The target is an ABM domain-containing protein from Micrococcaceae.

Target sequence, possibly a single domain of the protein: MFARVSTYRPAPDSTGAPSGETVNQVLALPGCRGIYYLLGKANTSLSITLWDDEEALAGSRQEADRIRSETSAEQHMEVLGVDEFDVLVQHLKE

Starting nanobody binder, numbered sequentially along its chain: QVQLVESGGGSVQAGGSLRLSCAASGNISNIYAMGWFRQGPGKEREGVASILIGGGSTYYTDSVKGRFTISQDNAKNTIYLQMNSLKPEDTAMYFCAGSEHFALGRYFGRAVAYWGRGTQVTVSS

Modelled complex:
């Protein structure tokens, strides 16, 4: 399991969160296992996308970059960084 | 073609309770957040509470925390606002709102796509 973490700073006029359409576009990418979108208290937000394997993570990079660029511009959000990770532990209680 | 219909407004004395309902109908598959705004006499419209549909995360403005509770019944496509310990300053027209974004708190108002017609709440001292 792999993750891509995008960090944003919303502008004062930002909508601050993705549309359902944007979330569905990401979930439709081959090997996408899910998405978290997090709002921080210090005017920061994160998106975390989860991927089956390293090939899915790498194969999604170009389209994920396109989606991020379009949605961050539409939502008036500054992209602060994009980082990729191995997921060492994933455990969600029901 | 989304309709939001509020109900449950009325007059109560200070300390009383009311429960507002907002039923969503039409092409609602793209609604991911719902909530309540209010506009009191001579005041700007302000956010009161919001909820992510399905996920259940909630937000409340500070002046209603601990007194108001937002909830959802997804089988009925309805959200509720339970208003307890009502004060005269809660007197306002209350509006249901819906968003196509997963938006809470300060972001919800900027992401509203649909508004209800409002229901009046009057709290007498």
């Amino acid at each position: 399991m792999f993750a891509r973490v995008s960090t944003y700073r919303p502008a004062p006029d930002s909508t601050g969160a993705p549309s359902g359409e944007t979330v569905n576009q990401v979930l439709a990418l081959p090997g996408c296992r899910g998405i978290y979108y997090l709002l921080g208290k210090a005017n920061t937000s994160l998106s975390i996308t989860l991927w089956d394997d390293e090939e899915a993570l790498a194969g999604s990079r170009q389209e994920a970059d396109r989606i991020r660029s379009e949605t961050s511009a539409e939502q008036h959000m500054e992209v602060l960084g994009v980082d990729e990770f191995d997921v060492l532990v994933q455990h969600l209680k029901e | 073609q989304v309709q939001l219909v509020e109900s449950g407004g009325g007059s109560v004395q200070a300390g009383g309770s009311l429960r507002l309902s907002c039923a969503a109908s039409g092409n609602i598959s793209n609604i991911y957040a719902m909530g309540w705004f209010r506009q009191g006499p001579g005041k700007e419209r302000e956010g009161v509470a919001s909820i992510l549909i399905g996920g259940g995360s909630t937000y409340y403005t500070d002046s209603v925390k601990g007194r108001f509770t937002i909830s959802q019944d997804n089988a009925k496509n309805t959200i509720y606002l339970q208003m307890n310990s009502l004060k005269p300053e809660d007197t306002a027209m209350y509006f249901c709102a819906g968003s196509e974004h997963f938006a809470l708190g300060r972001y919800f108002g900027r992401a509203v796509a649909y508004w209800g017609r409002g229901t009046q709440v009057t709290v007498s001292s």

All structures and effects described here come from computer prediction, and real binding may differ.

Trial 1. Relative to the starting design, is the CDR3 variant A103S predicted to bind more tightly or more loosely?

Result: Much more tightly, and it becomes the baseline. Ala103 only grazes the target's Thr15 and Ala17, whereas serine hydrogen-bonds to the Thr15 backbone. The binder's His101 also gains contact with Thr15 and a bond to the Ser19 backbone, while its Arg110 shifts a backbone bond from Pro12 to Asp13. The small added hydroxyl probably helps secure this target loop.

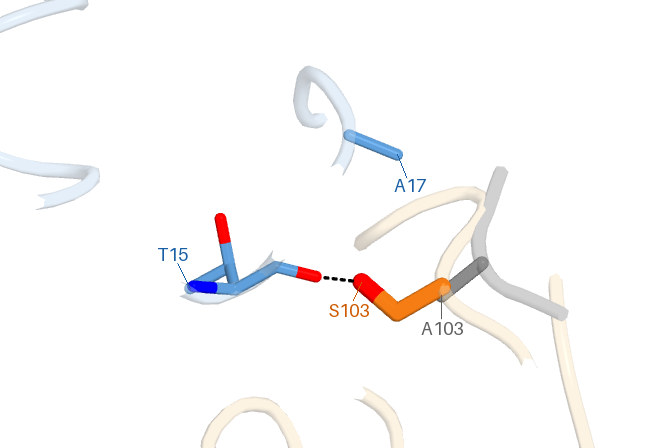
A103S beside Thr15 and Ala17, with the old side chain gray, the new one orange and target residues blue. In every panel, a dashed line is a polar contact in that particular model; the text follows the consensus of the predictions, so the two can differ.

Trial 2. How does H101L, in CDR3, change predicted affinity?

Result: It lowers it sharply. Leucine keeps histidine's packing against the target's Thr15, Pro18 and Ser19 but cannot form its hydrogen bonds to the Ala17 and Ser19 backbone. The binder's Glu100 loses its bond to Gly20, and its Arg110 reverts from Asp13 to Pro12. Nonpolar bulk alone seems insufficient here.

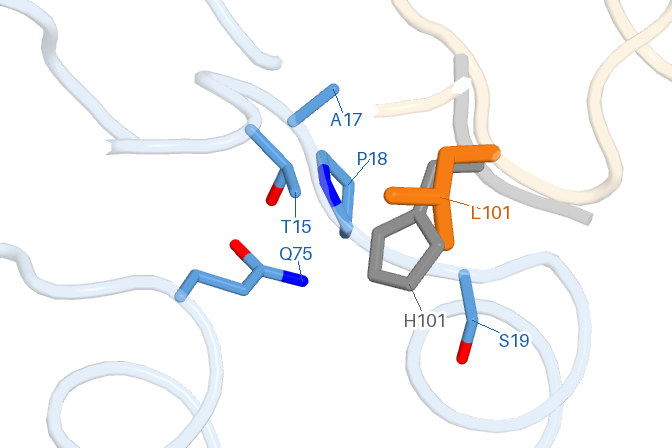
H101L with the target's Thr15, Ala17, Pro18 and Ser19.

Trial 3. Could Y32L, in CDR1, strengthen predicted binding?

Result: No, it likely weakens it greatly. Tyr32 rests against Gly20 in a target helix, while leucine only brushes Ser19 and Gly20. The binder's Phe102 loses contact with Gly20 too. Glycine leaves the helix backbone exposed, and a broad ring probably covers it better.

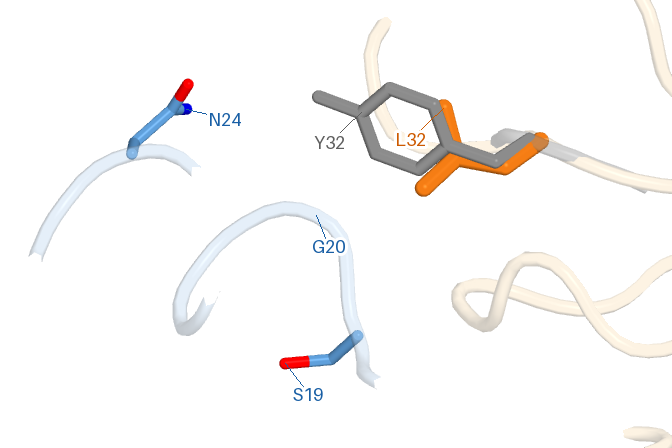
Y32L near the target's Ser19, Gly20 and Asn24.

Trial 4. Is the H101Y variant expected to bind more tightly or more loosely than the baseline?

Result: More tightly, so H101Y joins A103S in the baseline. Tyrosine preserves the packing on the target's Thr15, Pro18 and Ser19 and trades histidine's two backbone bonds for a hydrogen bond to Glu74. It seems to combine a flat ring for the loop with enough reach for the neighboring helix.

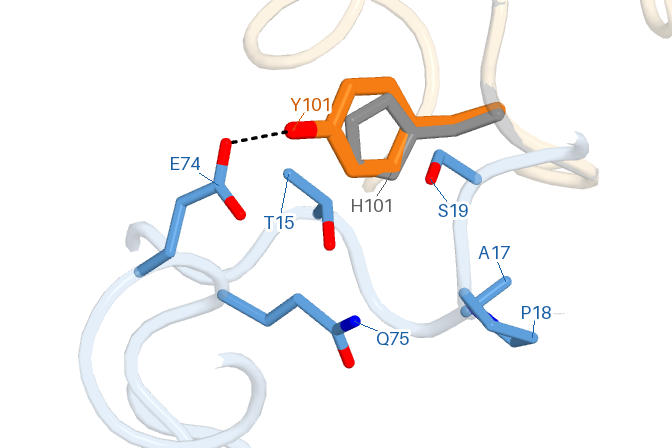
H101Y among the target's Thr15, Pro18, Ser19 and Glu74.

Trial 5. On this new baseline, how does Y32L change predicted affinity?

Result: It again lowers it sharply. Leucine hardly reaches the target's Gly20, where tyrosine packs, and the binder's Phe102 again loses that contact. Tyr101 evidently does not make up for the missing CDR1 ring.

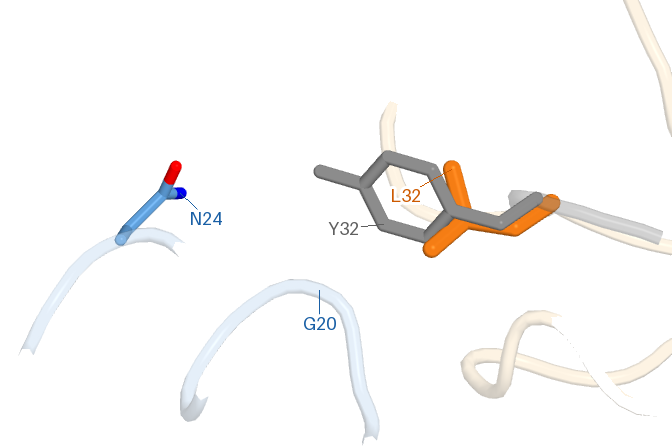
Y32L near the target's Gly20 and Asn24.

Trial 6. Could Y32I strengthen predicted binding?

Result: No, it likely weakens it, though less than leucine does. Isoleucine still packs on the target's Gly20, so the contacts alone do not explain the drop. A branched side chain may simply fit there less well than a flat ring.

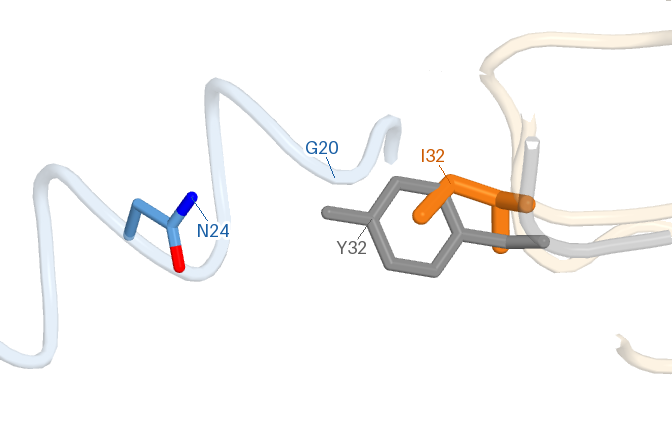
Y32I near the target's Gly20 and Asn24.

Trial 7. Relative to the baseline, is Y101S a tighter or a looser binder in the prediction?

Result: Far looser. The variant has no reliable bound arrangement, so its contacts cannot be read. Serine retains a hydroxyl but is probably too short to cover the target's Thr15, Pro18 and Ser19 or reach Glu74 as tyrosine does.

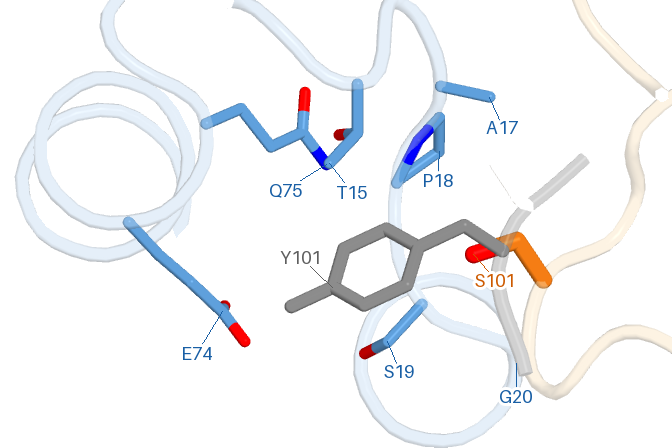
Y101S with the target's Thr15, Pro18, Ser19 and Glu74.

Trial 8. How does E100Q, in CDR3, change predicted affinity?

Result: It probably leaves it unchanged, and the baseline keeps Glu100. Both residues hydrogen-bond to the target's Gly20 backbone through their own backbone, which would explain why removing the charge matters little.

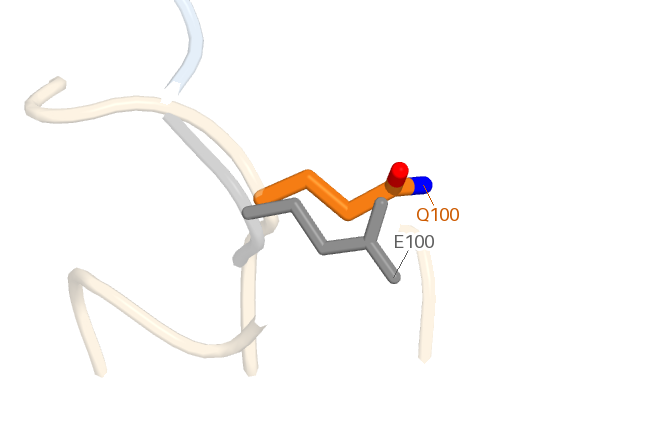
E100Q, with no target residue near enough to be drawn.

Trial 9. Could R110L, in CDR3, boost predicted binding?

Result: No, it likely reduces it substantially. Arg110 lies against the target's Asp13, Ser14 and Thr15 and hydrogen-bonds to the Asp13 backbone. Leucine keeps only the packing on Asp13. A wholly nonpolar side chain probably suits this polar stretch poorly.

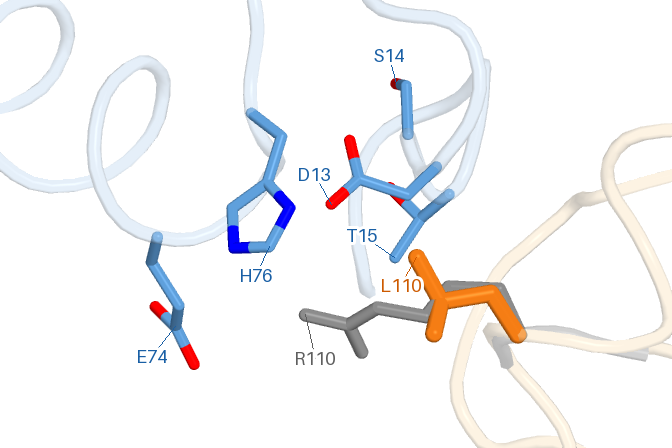
R110L beside the target's Asp13, Ser14 and Thr15.

Trial 10. Is the Y32G variant expected to bind more tightly or more loosely than the baseline?

Result: Much more loosely. With no side chain, position 32 gives up its packing on the target's Gly20 and makes no lasting contact. This supports the idea that the tyrosine ring provides useful cover for the helix.

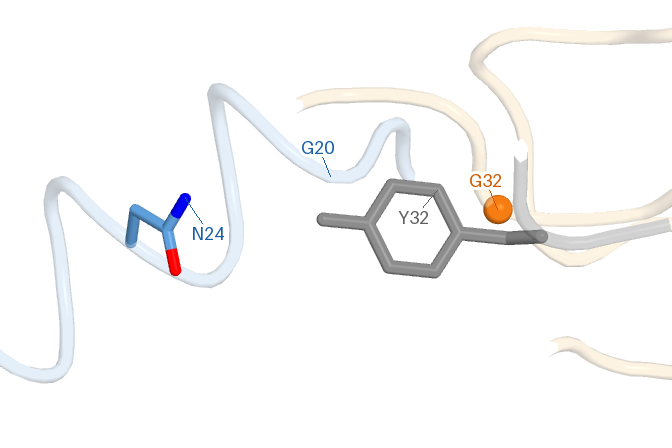
Y32G near the target's Gly20 and Asn24.

Trial 11. How does R110K change predicted affinity?

Result: It probably leaves it about the same, and Arg110 stays. Lysine loses arginine's hydrogen bond and packs only on the target's Asp13, just as leucine does. Contacts therefore do not separate the two substitutes, but lysine's charged tip may be better suited to these polar, acidic surroundings.

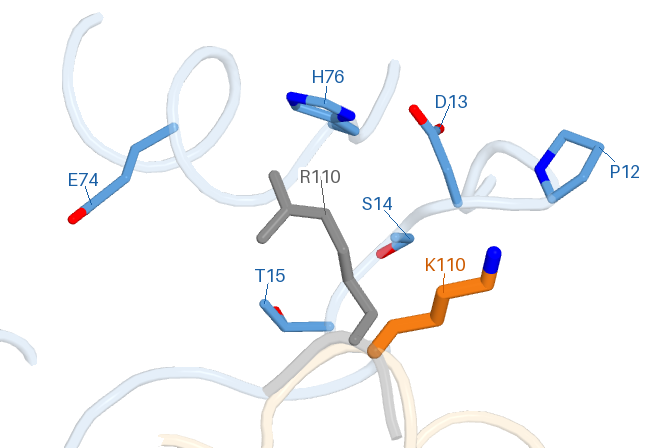
R110K beside the target's Asp13, Ser14 and Thr15.

Trial 12. Could Y107F, in CDR3, boost predicted binding?

Result: No, binding likely stays level, and Tyr107 is retained. Phenylalanine reproduces tyrosine's packing on the target's Pro10, Ser14, Thr15, Gly16 and Leu39. The ring appears to do the work here, with the hydroxyl adding little.

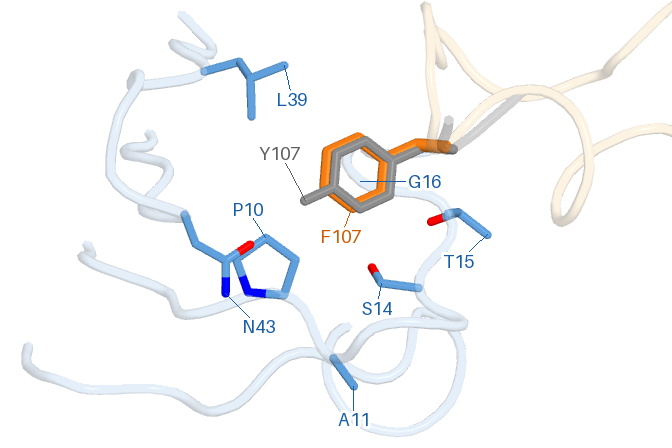
Y107F among the target's Pro10, Ser14, Thr15, Gly16 and Leu39.

Trial 13. Relative to the baseline, is Y101R predicted to be a tighter or a looser binder?

Result: Far looser. Arginine keeps the packing on the target's Thr15, Pro18 and Ser19, bonds to the Ala17 backbone and forms a salt bridge with Glu74. Elsewhere, however, the binder loses Phe102's contact with Gly20, Arg110's bond to Asp13 and Ala111's contact with Thr15. A flexible chain may seat CDR3 less well than a rigid ring, despite attractive local contacts.

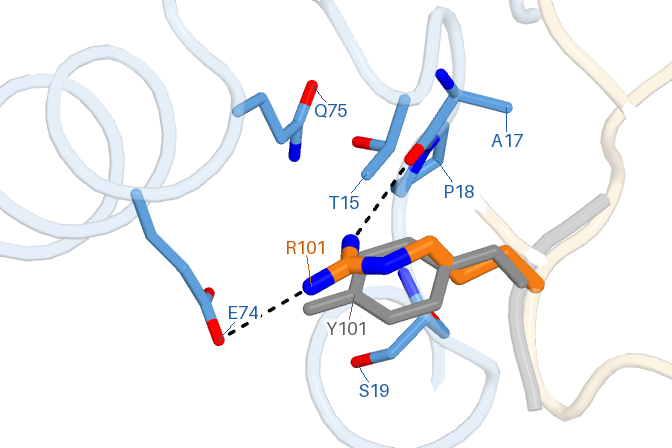
Y101R with the target's Thr15, Ala17, Pro18, Ser19 and Glu74.

Trial 14. How does G109R, in CDR3, change predicted affinity?

Result: It probably makes little difference, so Gly109 remains. Neither residue touches the target consistently. The binder's Tyr107 gains a hydrogen bond to Asn43 and its Arg110 gains contact with His76, without apparent benefit.

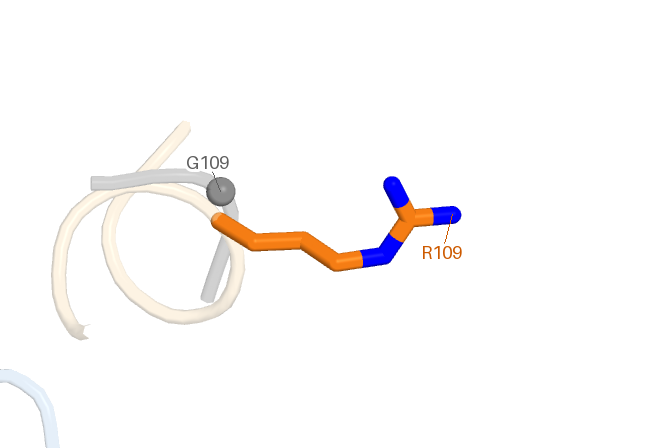
G109R, with no target residue near enough to be drawn.

Trial 15. Could R110N boost predicted binding?

Result: Yes, it likely does, and the mutation enters the baseline. Asparagine replaces arginine's bond to the target's Asp13 backbone with bonds to the Pro12 and Ser14 backbone. It still packs on Asp13 and Ser14, though no longer on Thr15, and the binder's Tyr107 gains a bond to Asn43. A short amide, able to both donate and accept hydrogen bonds, seems well matched to this loop.

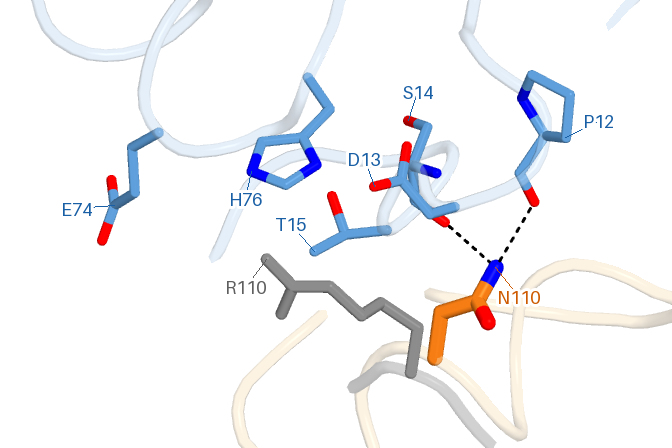
R110N beside the target's Pro12, Asp13, Ser14 and Thr15.

Trial 16. Is the Y107N variant expected to bind more tightly or more loosely than the baseline?

Result: Much more loosely, and no dependable bound arrangement emerges. Tyr107 spans the target's loop at Ser14 to Gly16 and the strand residues Pro10 and Leu39, and bonds to Asn43. Since phenylalanine serves about as well earlier, the likely problem is that small, polar asparagine cannot replace the ring's packing.

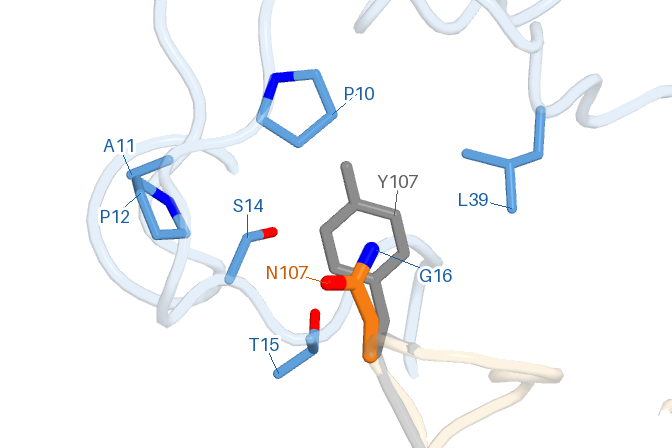
Y107N laid onto the baseline's pose, with the target's Pro10, Ser14, Thr15, Gly16 and Leu39.

The best design overall is H101Y/A103S/R110N, predicted to bind much more tightly than the starting nanobody through a confidently modelled interface.

Final sequence: QVQLVESGGGSVQAGGSLRLSCAASGNISNIYAMGWFRQGPGKEREGVASILIGGGSTYYTDSVKGRFTISQDNAKNTIYLQMNSLKPEDTAMYFCAGSEYFSLGRYFGNAVAYWGRGTQVTVSS

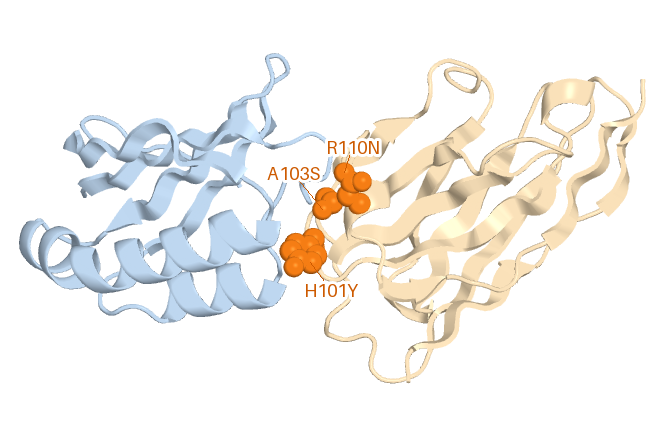
The final complex, with the target pale blue, the binder pale orange and the side chains of H101Y/A103S/R110N as orange spheres.

The predictions favor a binder that follows the target's Pro12 to Ser19 loop with aromatic rings and short polar side chains. Tyrosine is preferred at binder position 32, against Gly20, and at 101, where it covers the loop and reaches Glu74. Position 107 needs a ring, tyrosine or phenylalanine, against Pro10 and Leu39. Serine at 103 and asparagine at 110 supply hydrogen bonds to the loop's backbone. The binder's Phe102 and Ala111 also contact the target but are untested, while glutamine at 100 and arginine at 109 make little difference. The predictions argue against replacing the rings at 32, 101 or 107 with nonaromatic side chains, even to gain a salt bridge, and against a nonpolar residue such as leucine at 110.